Tuning a nanobody against a YokE-like PH domain

The target was a YokE-like PH domain-containing protein from Bacillaceae. The site was a patch of beta strands and neighboring loops, with a mix of hydrophobic and charged side chains.

Target sequence: MNRKITLQQDENVLSSLTGLFESFDGMQNVYFGDLFLTNKRIFVVSNKLINVKVSLWFEGEKVGNVGHSKLIVGEHRITVRWTYKGNLHHFMKTFQQLNVNA

The binder was a 123-residue nanobody, which started as: EVQLLESGGGEVQPGGSLRLSCAASGFTFSSYFMSWYRQAPGKQREWVSTIGRRGTTYYAESVKGRFTISRDNAKNTLYLQMSSLRAEDTAVYYCAKHKSGIIAENGGGGAYWGQGTLVTVKP

The two are predicted to dock like this:
């Protein structure tokens, strides 16, 4: 089993994607990697030259979606540009339902 | 000015315990996610643990069950209780203040950092 994400107590993965995504972190614009949607965070894993693992915890943050492919967690924006594995529609709908129920 | 001052590091035998402290000033401590990171010689800085604004705790797999993060908002102090220490825990430990719940596990990402405190677990 690939252990790309360490789950915390009462945390479950609800959806995941593999593909190209754009993240605004000040240094890089586009990554190939994985997005994991859990009940507690978006977890970002990039497999470029420098492995990037970033948790975008929902606790106390404004969360939302823009269109069919953009996620907002606090001040951070992720745009899914291309999906290699996973179902983008399901991912975005699941994220939207967490946002509504928050 | 934001200041983070780590203390409590030292030398310890395998299986031992240490408590690290981080005194924070220059910001509203209770409003921020706070973390511990560590950097061993020749390695990249790695995330150890995070505590949220409401006290929720998160741990790297390598320290889960052995380390406990806590905060005292009245004293503007972050703590890391380390137990069952192993040689691979030898590192400089850094306190970090985060803008939000965005936590980069490889380090980086715009956090404010303290100067670090050295923990040495003897062979």
């Amino acid at each position: 089993m690939n252990r790309k994400i360490t789950l915390q107590q009462d945390e479950n993965v609800l959806s995941s994607l593999t593909g190209l995504f754009e993240s605004f972190d000040g240094m890089q614009n586009v990554y190939f990697g994985d997005l994991f949607l859990t009940n507690k965070r978006i977890f970002v894993v990039s497999n470029k030259l420098i492995n990037v693992k970033v948790s975008l915890w929902f606790e106390g943050e404004k969360v939302g979606n823009v269109g069919h492919s953009k996620l907002i967690v606090g001040e951070h924006r992720i745009t899914v540009r291309w999906t290699y594995k996973g179902n983008l529609h399901h991912f975005m709908k699941t994220f939207q339902q967490l946002n509504v129920n928050a | 000015e934001v200041q983070l001052l780590e203390s409590g590091g030292g030398e310890v035998q395998p299986g031992g315990s240490l408590r690290l402290s981080c005194a924070a000033s220059g910001f509203t401590f209770s409003s921020y996610f706070m973390s511990w990171y560590r950097q061993a010689p020749g390695k990249q800085r790695e995330w150890v643990s995070t505590i949220g604004r409401r006290g929720t705790t998160y741990y790297a797999e390598s320290v889960k069950g052995r380390f406990t993060i806590s905060r005292d908002n009245a004293k503007n102090t972050l703590y890391l209780q380390m137990s069952s220490l192993r040689a691979e825990d030898t590192a400089v430990y850094y306190c970090a203040k985060h803008k939000s719940g965005i936590i980069a596990e490889n380090g980086g990402g715009g956090a404010y950092w303290g100067q670090g405190t050295l923990v040495t677990v003897k062979p």

All structures and outcomes here were computed with a structural model, so they are plausible but have not been measured. Each variant was compared with the parent sequence, meaning the best design up to that point. Residues are numbered sequentially along each chain, without an antibody numbering scheme.

The first variant was E105Y, in CDR3. Compared with the parent sequence, it showed a loss of predicted affinity. The glutamate had rested against the target's F43 and K53 and made a backbone hydrogen bond with K53. With tyrosine, the binder could not be placed reliably, so a poor fit for the ring is only a guess.

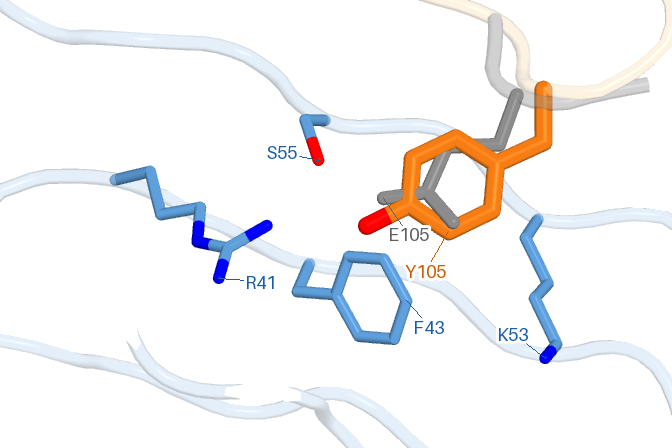
E105Y beside target F43 and K53, with the old side chain in gray, the new one in orange and target residues in blue. Each close-up shows one of several predicted models, with close polar atoms joined by dashes; the text follows the consensus of the predictions, so the two can differ.

With I102T, also in CDR3, the target was expected to be held more weakly. The isoleucine had nestled against target L56 and H76, while the variant had no dependable modelled position. Threonine is smaller and more polar, and probably covered this patch less well.

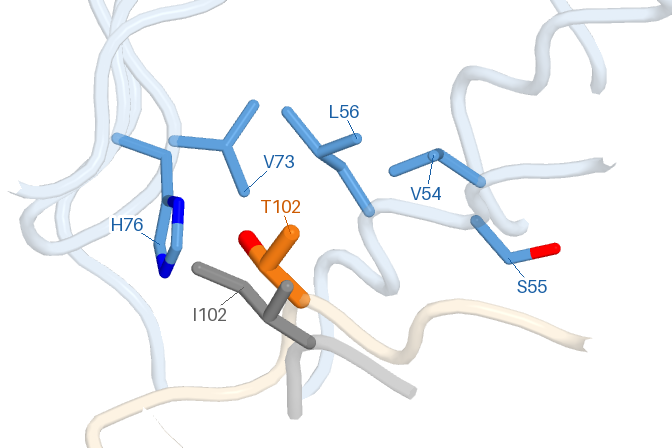
I102T near target V54, L56 and H76.

The predicted outcome of N106R, farther along CDR3, was a loss of binding. The asparagine had hydrogen-bonded to the backbone of target N51. Arginine left the binder's placement uncertain, though repulsion from the target's nearby K53 is one possible cause of the loss.

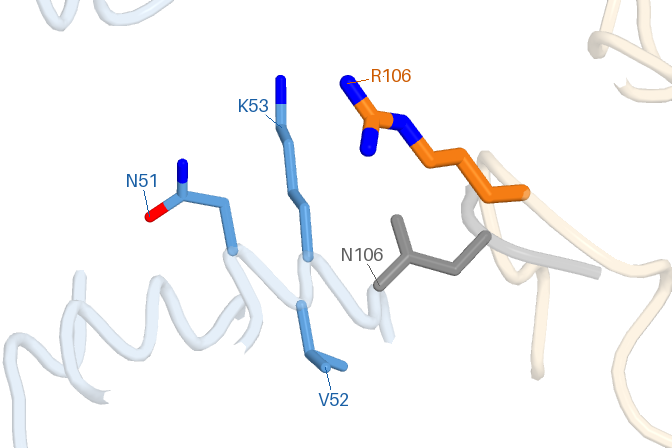
N106R near target N51, V52 and K53.

Between the parent sequence and the CDR3 variant I103V, the better predicted binder was the variant. Valine kept the backbone hydrogen bond with target S55 and added contact with target W57, so the shorter side chain may have fitted more neatly. In CDR2, the backbone of T56 gained a hydrogen bond to target E59 as Y58 lost one. The swap was carried forward.

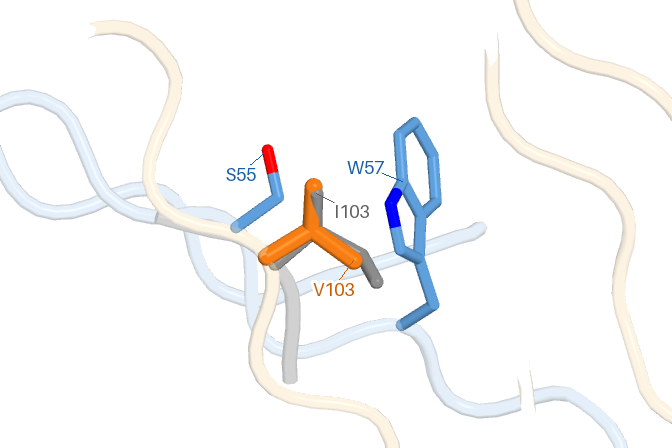
I103V beside target S55 and W57.

When I102L went into CDR3, predicted affinity rose. Leucine still lay against target L56 and H76 but also reached V54, and the binder's S100 gained a hydrogen bond to H76. Leucine branches farther from the backbone than isoleucine does, which may have spread it over more of the patch. It joined the parent sequence.

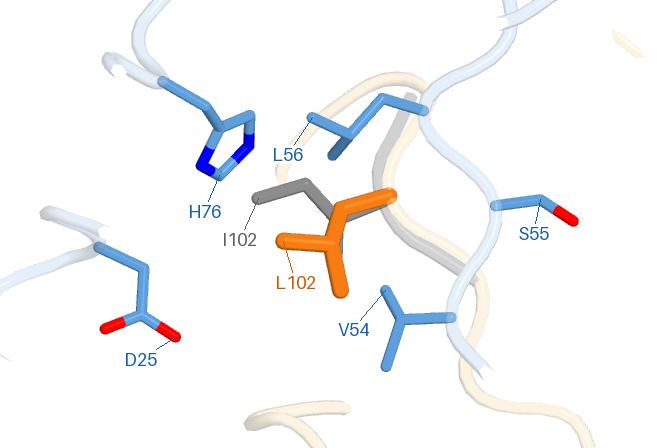
I102L with target V54, L56 and H76.

Introduced into CDR3, N106Y produced no real change in predicted binding and was not kept. The hydrogen bond to target N51 disappeared, and the ring only grazed N51 and K53. That bond was apparently worth little.

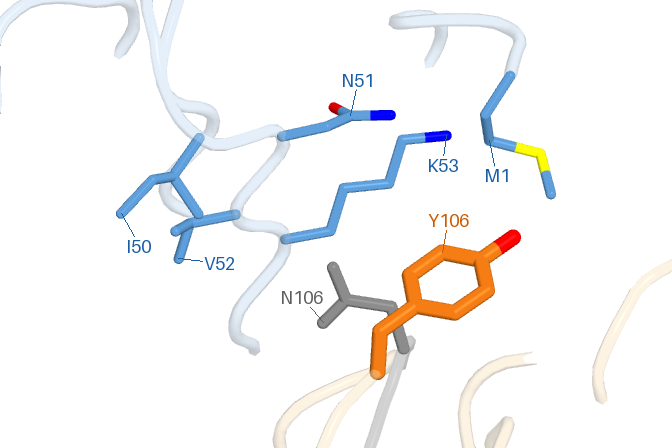
N106Y near target N51, V52 and K53.

Compared with the parent sequence, the binder carrying Y58R in CDR2 showed a large loss of predicted affinity. The tyrosine had lain against target Q8 and W57, and with arginine no trustworthy arrangement of the complex emerged. A flexible, charged side chain was probably a poor substitute for the aromatic ring.

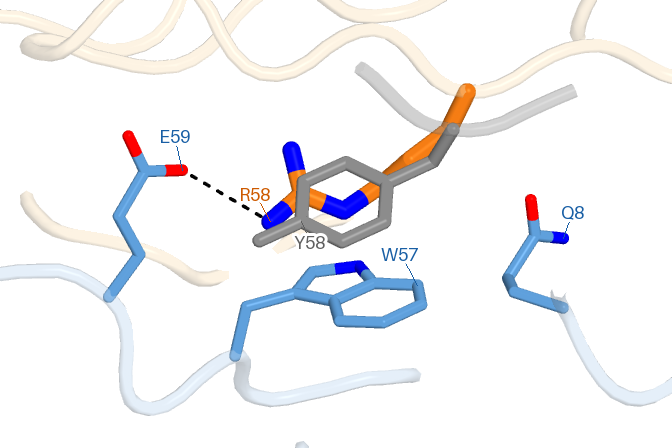
Y58R with target Q8, W57 and E59.

With T56S in CDR2, the target was expected to be held more tightly, and the swap was adopted. Serine is threonine minus a methyl group, and both residues touched target E59 and hydrogen-bonded to it through backbone and side chain. The unchanged contacts did not explain the gain.

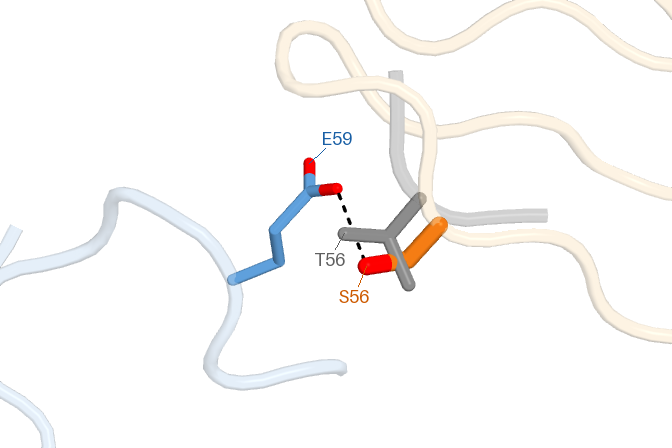
T56S beside target E59.

The predicted outcome of G101F, in CDR3, was a large loss of binding. The glycine backbone had hydrogen-bonded to target W57 and E61. Phenylalanine touched target L56, E61, V73 and G74 but made neither bond. The binder's L102 also lost contact with target L56, and its own framework E61 came away from target T6. The ring probably kept the loop from lying close to the target strand.

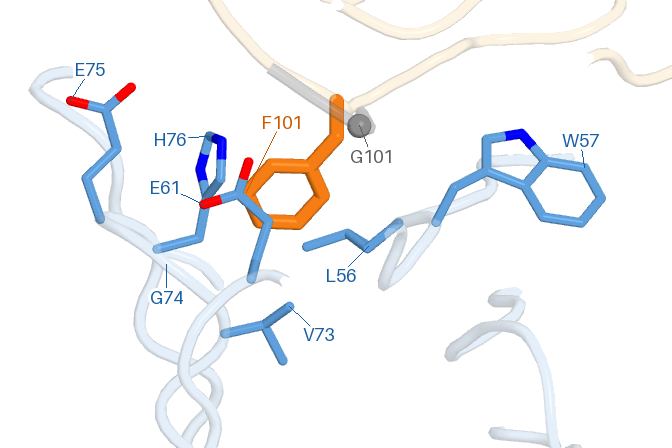
G101F among target L56, W57, E61, V73 and G74.

Between the parent sequence and a variant pairing R53N in CDR2 with N106D in CDR3, the better predicted binder was the parent. R53 had formed a salt bridge with target E61 and hydrogen bonds with E59 and G60, whereas asparagine merely brushed the latter two. D106 made no lasting contact. Elsewhere, binder E105 left target F43, and binder Y58 regained its bond to E59. The loss could not be assigned to either swap alone.

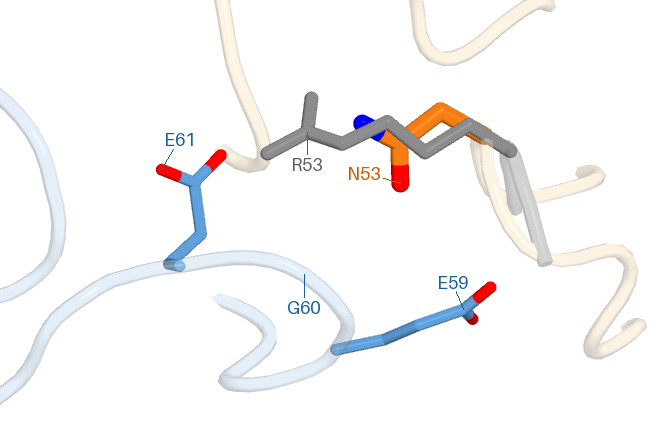
R53N near target E59, G60 and E61.

When Y58D went into CDR2, predicted affinity fell sharply. Aspartate formed a salt bridge with target R41 and still touched W57, and a few contacts appeared elsewhere. However, the ring's contact with target Q8 was gone, as were the backbone hydrogen bonds from binder G55 and S56 to target E59. Both charges had now fared badly here, suggesting that the ring itself mattered.

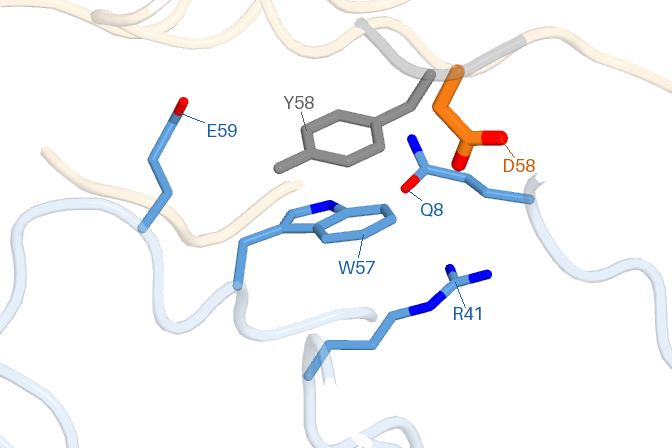
Y58D with target Q8, R41, W57 and E59.

Introduced together, F33Y in CDR1 and L102R in CDR3 produced a gain in predicted binding. Tyrosine kept the ring's contacts with target W57 and E59 and added a hydrogen bond to the E59 backbone. Arginine preserved leucine's contacts with target V54, L56 and H76, presumably through its long hydrocarbon stem, and added a salt bridge with target D25. Either or both could have helped, and both were carried forward.

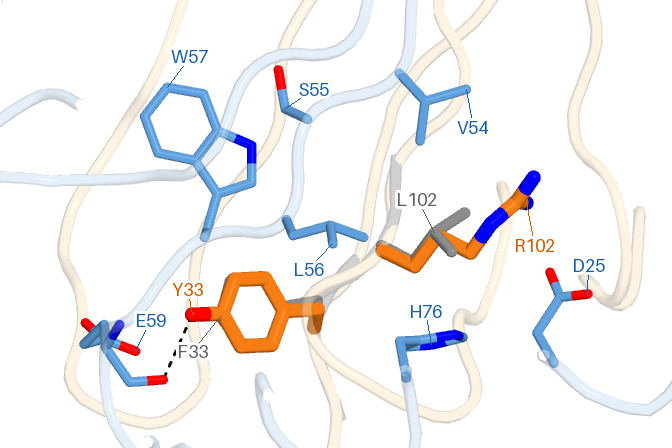
F33Y and L102R with target D25, V54, L56, W57, E59 and H76.

Against this new parent sequence, the CDR1 variant Y33D showed a large loss of predicted affinity. The ring's contacts with target W57 and E59 gave way to a negative charge close to target E61. Binder R54, G55 and R53 all lost their backbone hydrogen bonds to E59. Charge repulsion and the missing ring probably combined to unsettle CDR2.

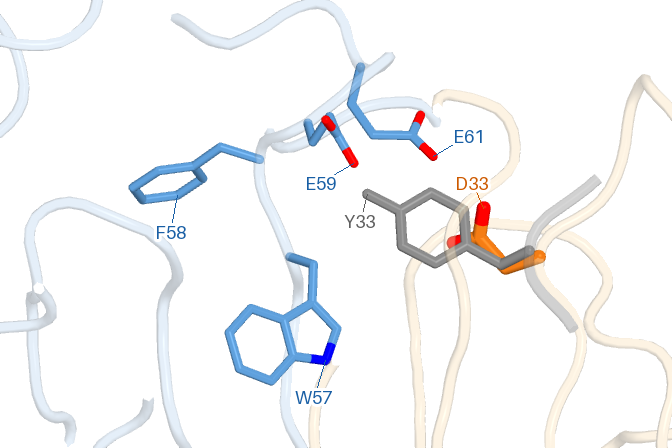
Y33D near target W57, E59 and E61.

With R53N and G55N together in CDR2, the target was expected to be held about as tightly, so the parent sequence stayed. Both positions lost backbone hydrogen bonds to target E59, the salt bridge to target E61 vanished, and binder S56 no longer pressed against E59. The contacts did not explain why this cost so little, but R53 was evidently replaceable in this setting.

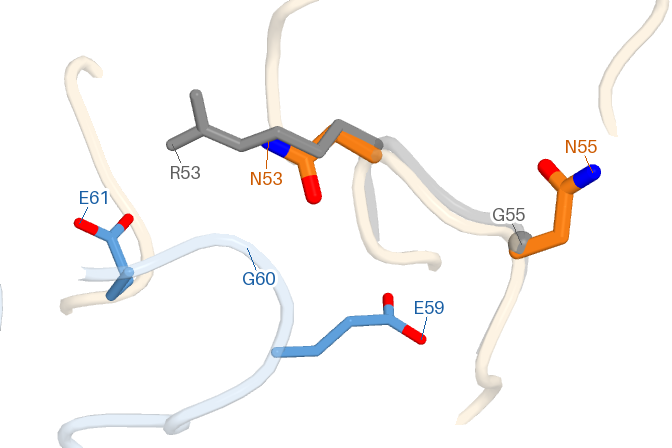
R53N and G55N beside target E59, G60 and E61.

For R54L, in CDR2, the predicted outcome was essentially no change in binding, and the swap was left out. Leucine kept the backbone hydrogen bond and close contact with target E59, losing only a bond to the backbone of target A102. The arginine's charge seemed to add little.

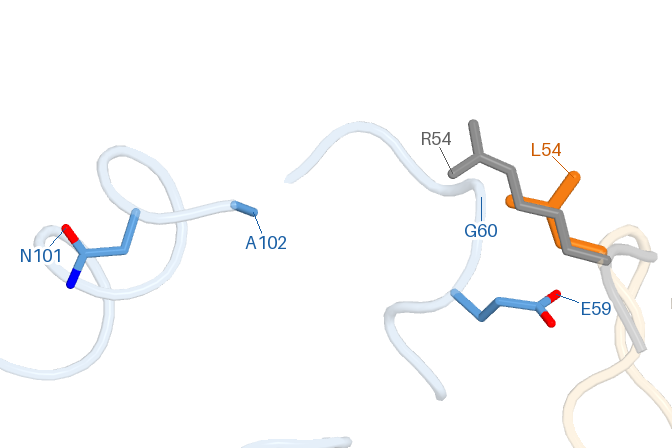
R54L near target E59, G60 and A102.

Between the parent sequence and the CDR3 variant N106Q, neither was clearly the better predicted binder, so the parent stayed. The longer glutamine only skimmed target N51 and made no hydrogen bond to it, again suggesting that this bond was dispensable.

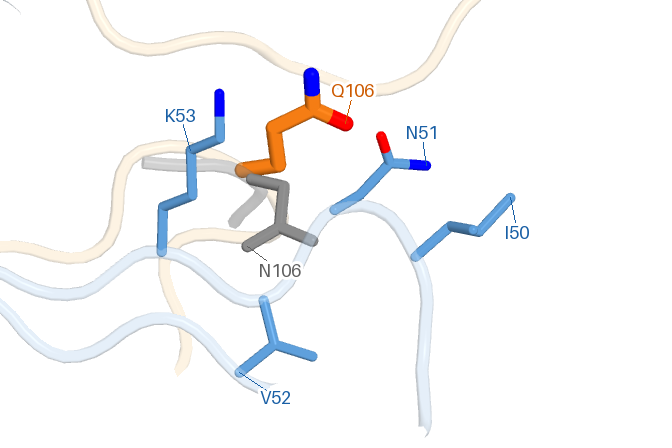
N106Q near target N51, V52 and K53.

The best design overall was the parent sequence formed when F33Y and L102R were added. It differed from the start by F33Y, T56S, I102R (by way of leucine) and I103V. It was predicted to bind far better than the start, and its interface was modelled with confidence.

Final sequence: EVQLLESGGGEVQPGGSLRLSCAASGFTFSSYYMSWYRQAPGKQREWVSTIGRRGSTYYAESVKGRFTISRDNAKNTLYLQMSSLRAEDTAVYYCAKHKSGRVAENGGGGAYWGQGTLVTVKP

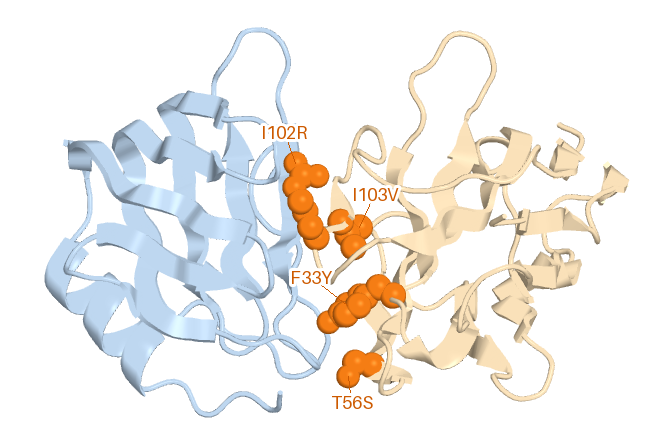
The final complex, with the target in pale blue, the binder in pale orange and the side chains that differ from the start as orange spheres.

For this target, the predictions favored a CDR3 that lay along the strand from K53 to W57, bonded through the backbone of binder positions 101, 103 and 105. Glycine did best at 101, valine at 103 and glutamate at 105. Position 102 favored a side chain long enough to cover target V54, L56 and H76, either leucine or an arginine that also reached D25.

Around target W57 and E59, the predictions favored aromatic rings at binder positions 33 and 58, serine at 56, and a CDR2 backbone placed to hydrogen-bond to E59. Binder positions 54 and 106 were more forgiving, and the evidence at 53 was mixed. The changes most worth avoiding were a charged residue at 58, an acid at 33 and a bulky ring at 101, followed by threonine at 102, tyrosine at 105 and arginine at 106.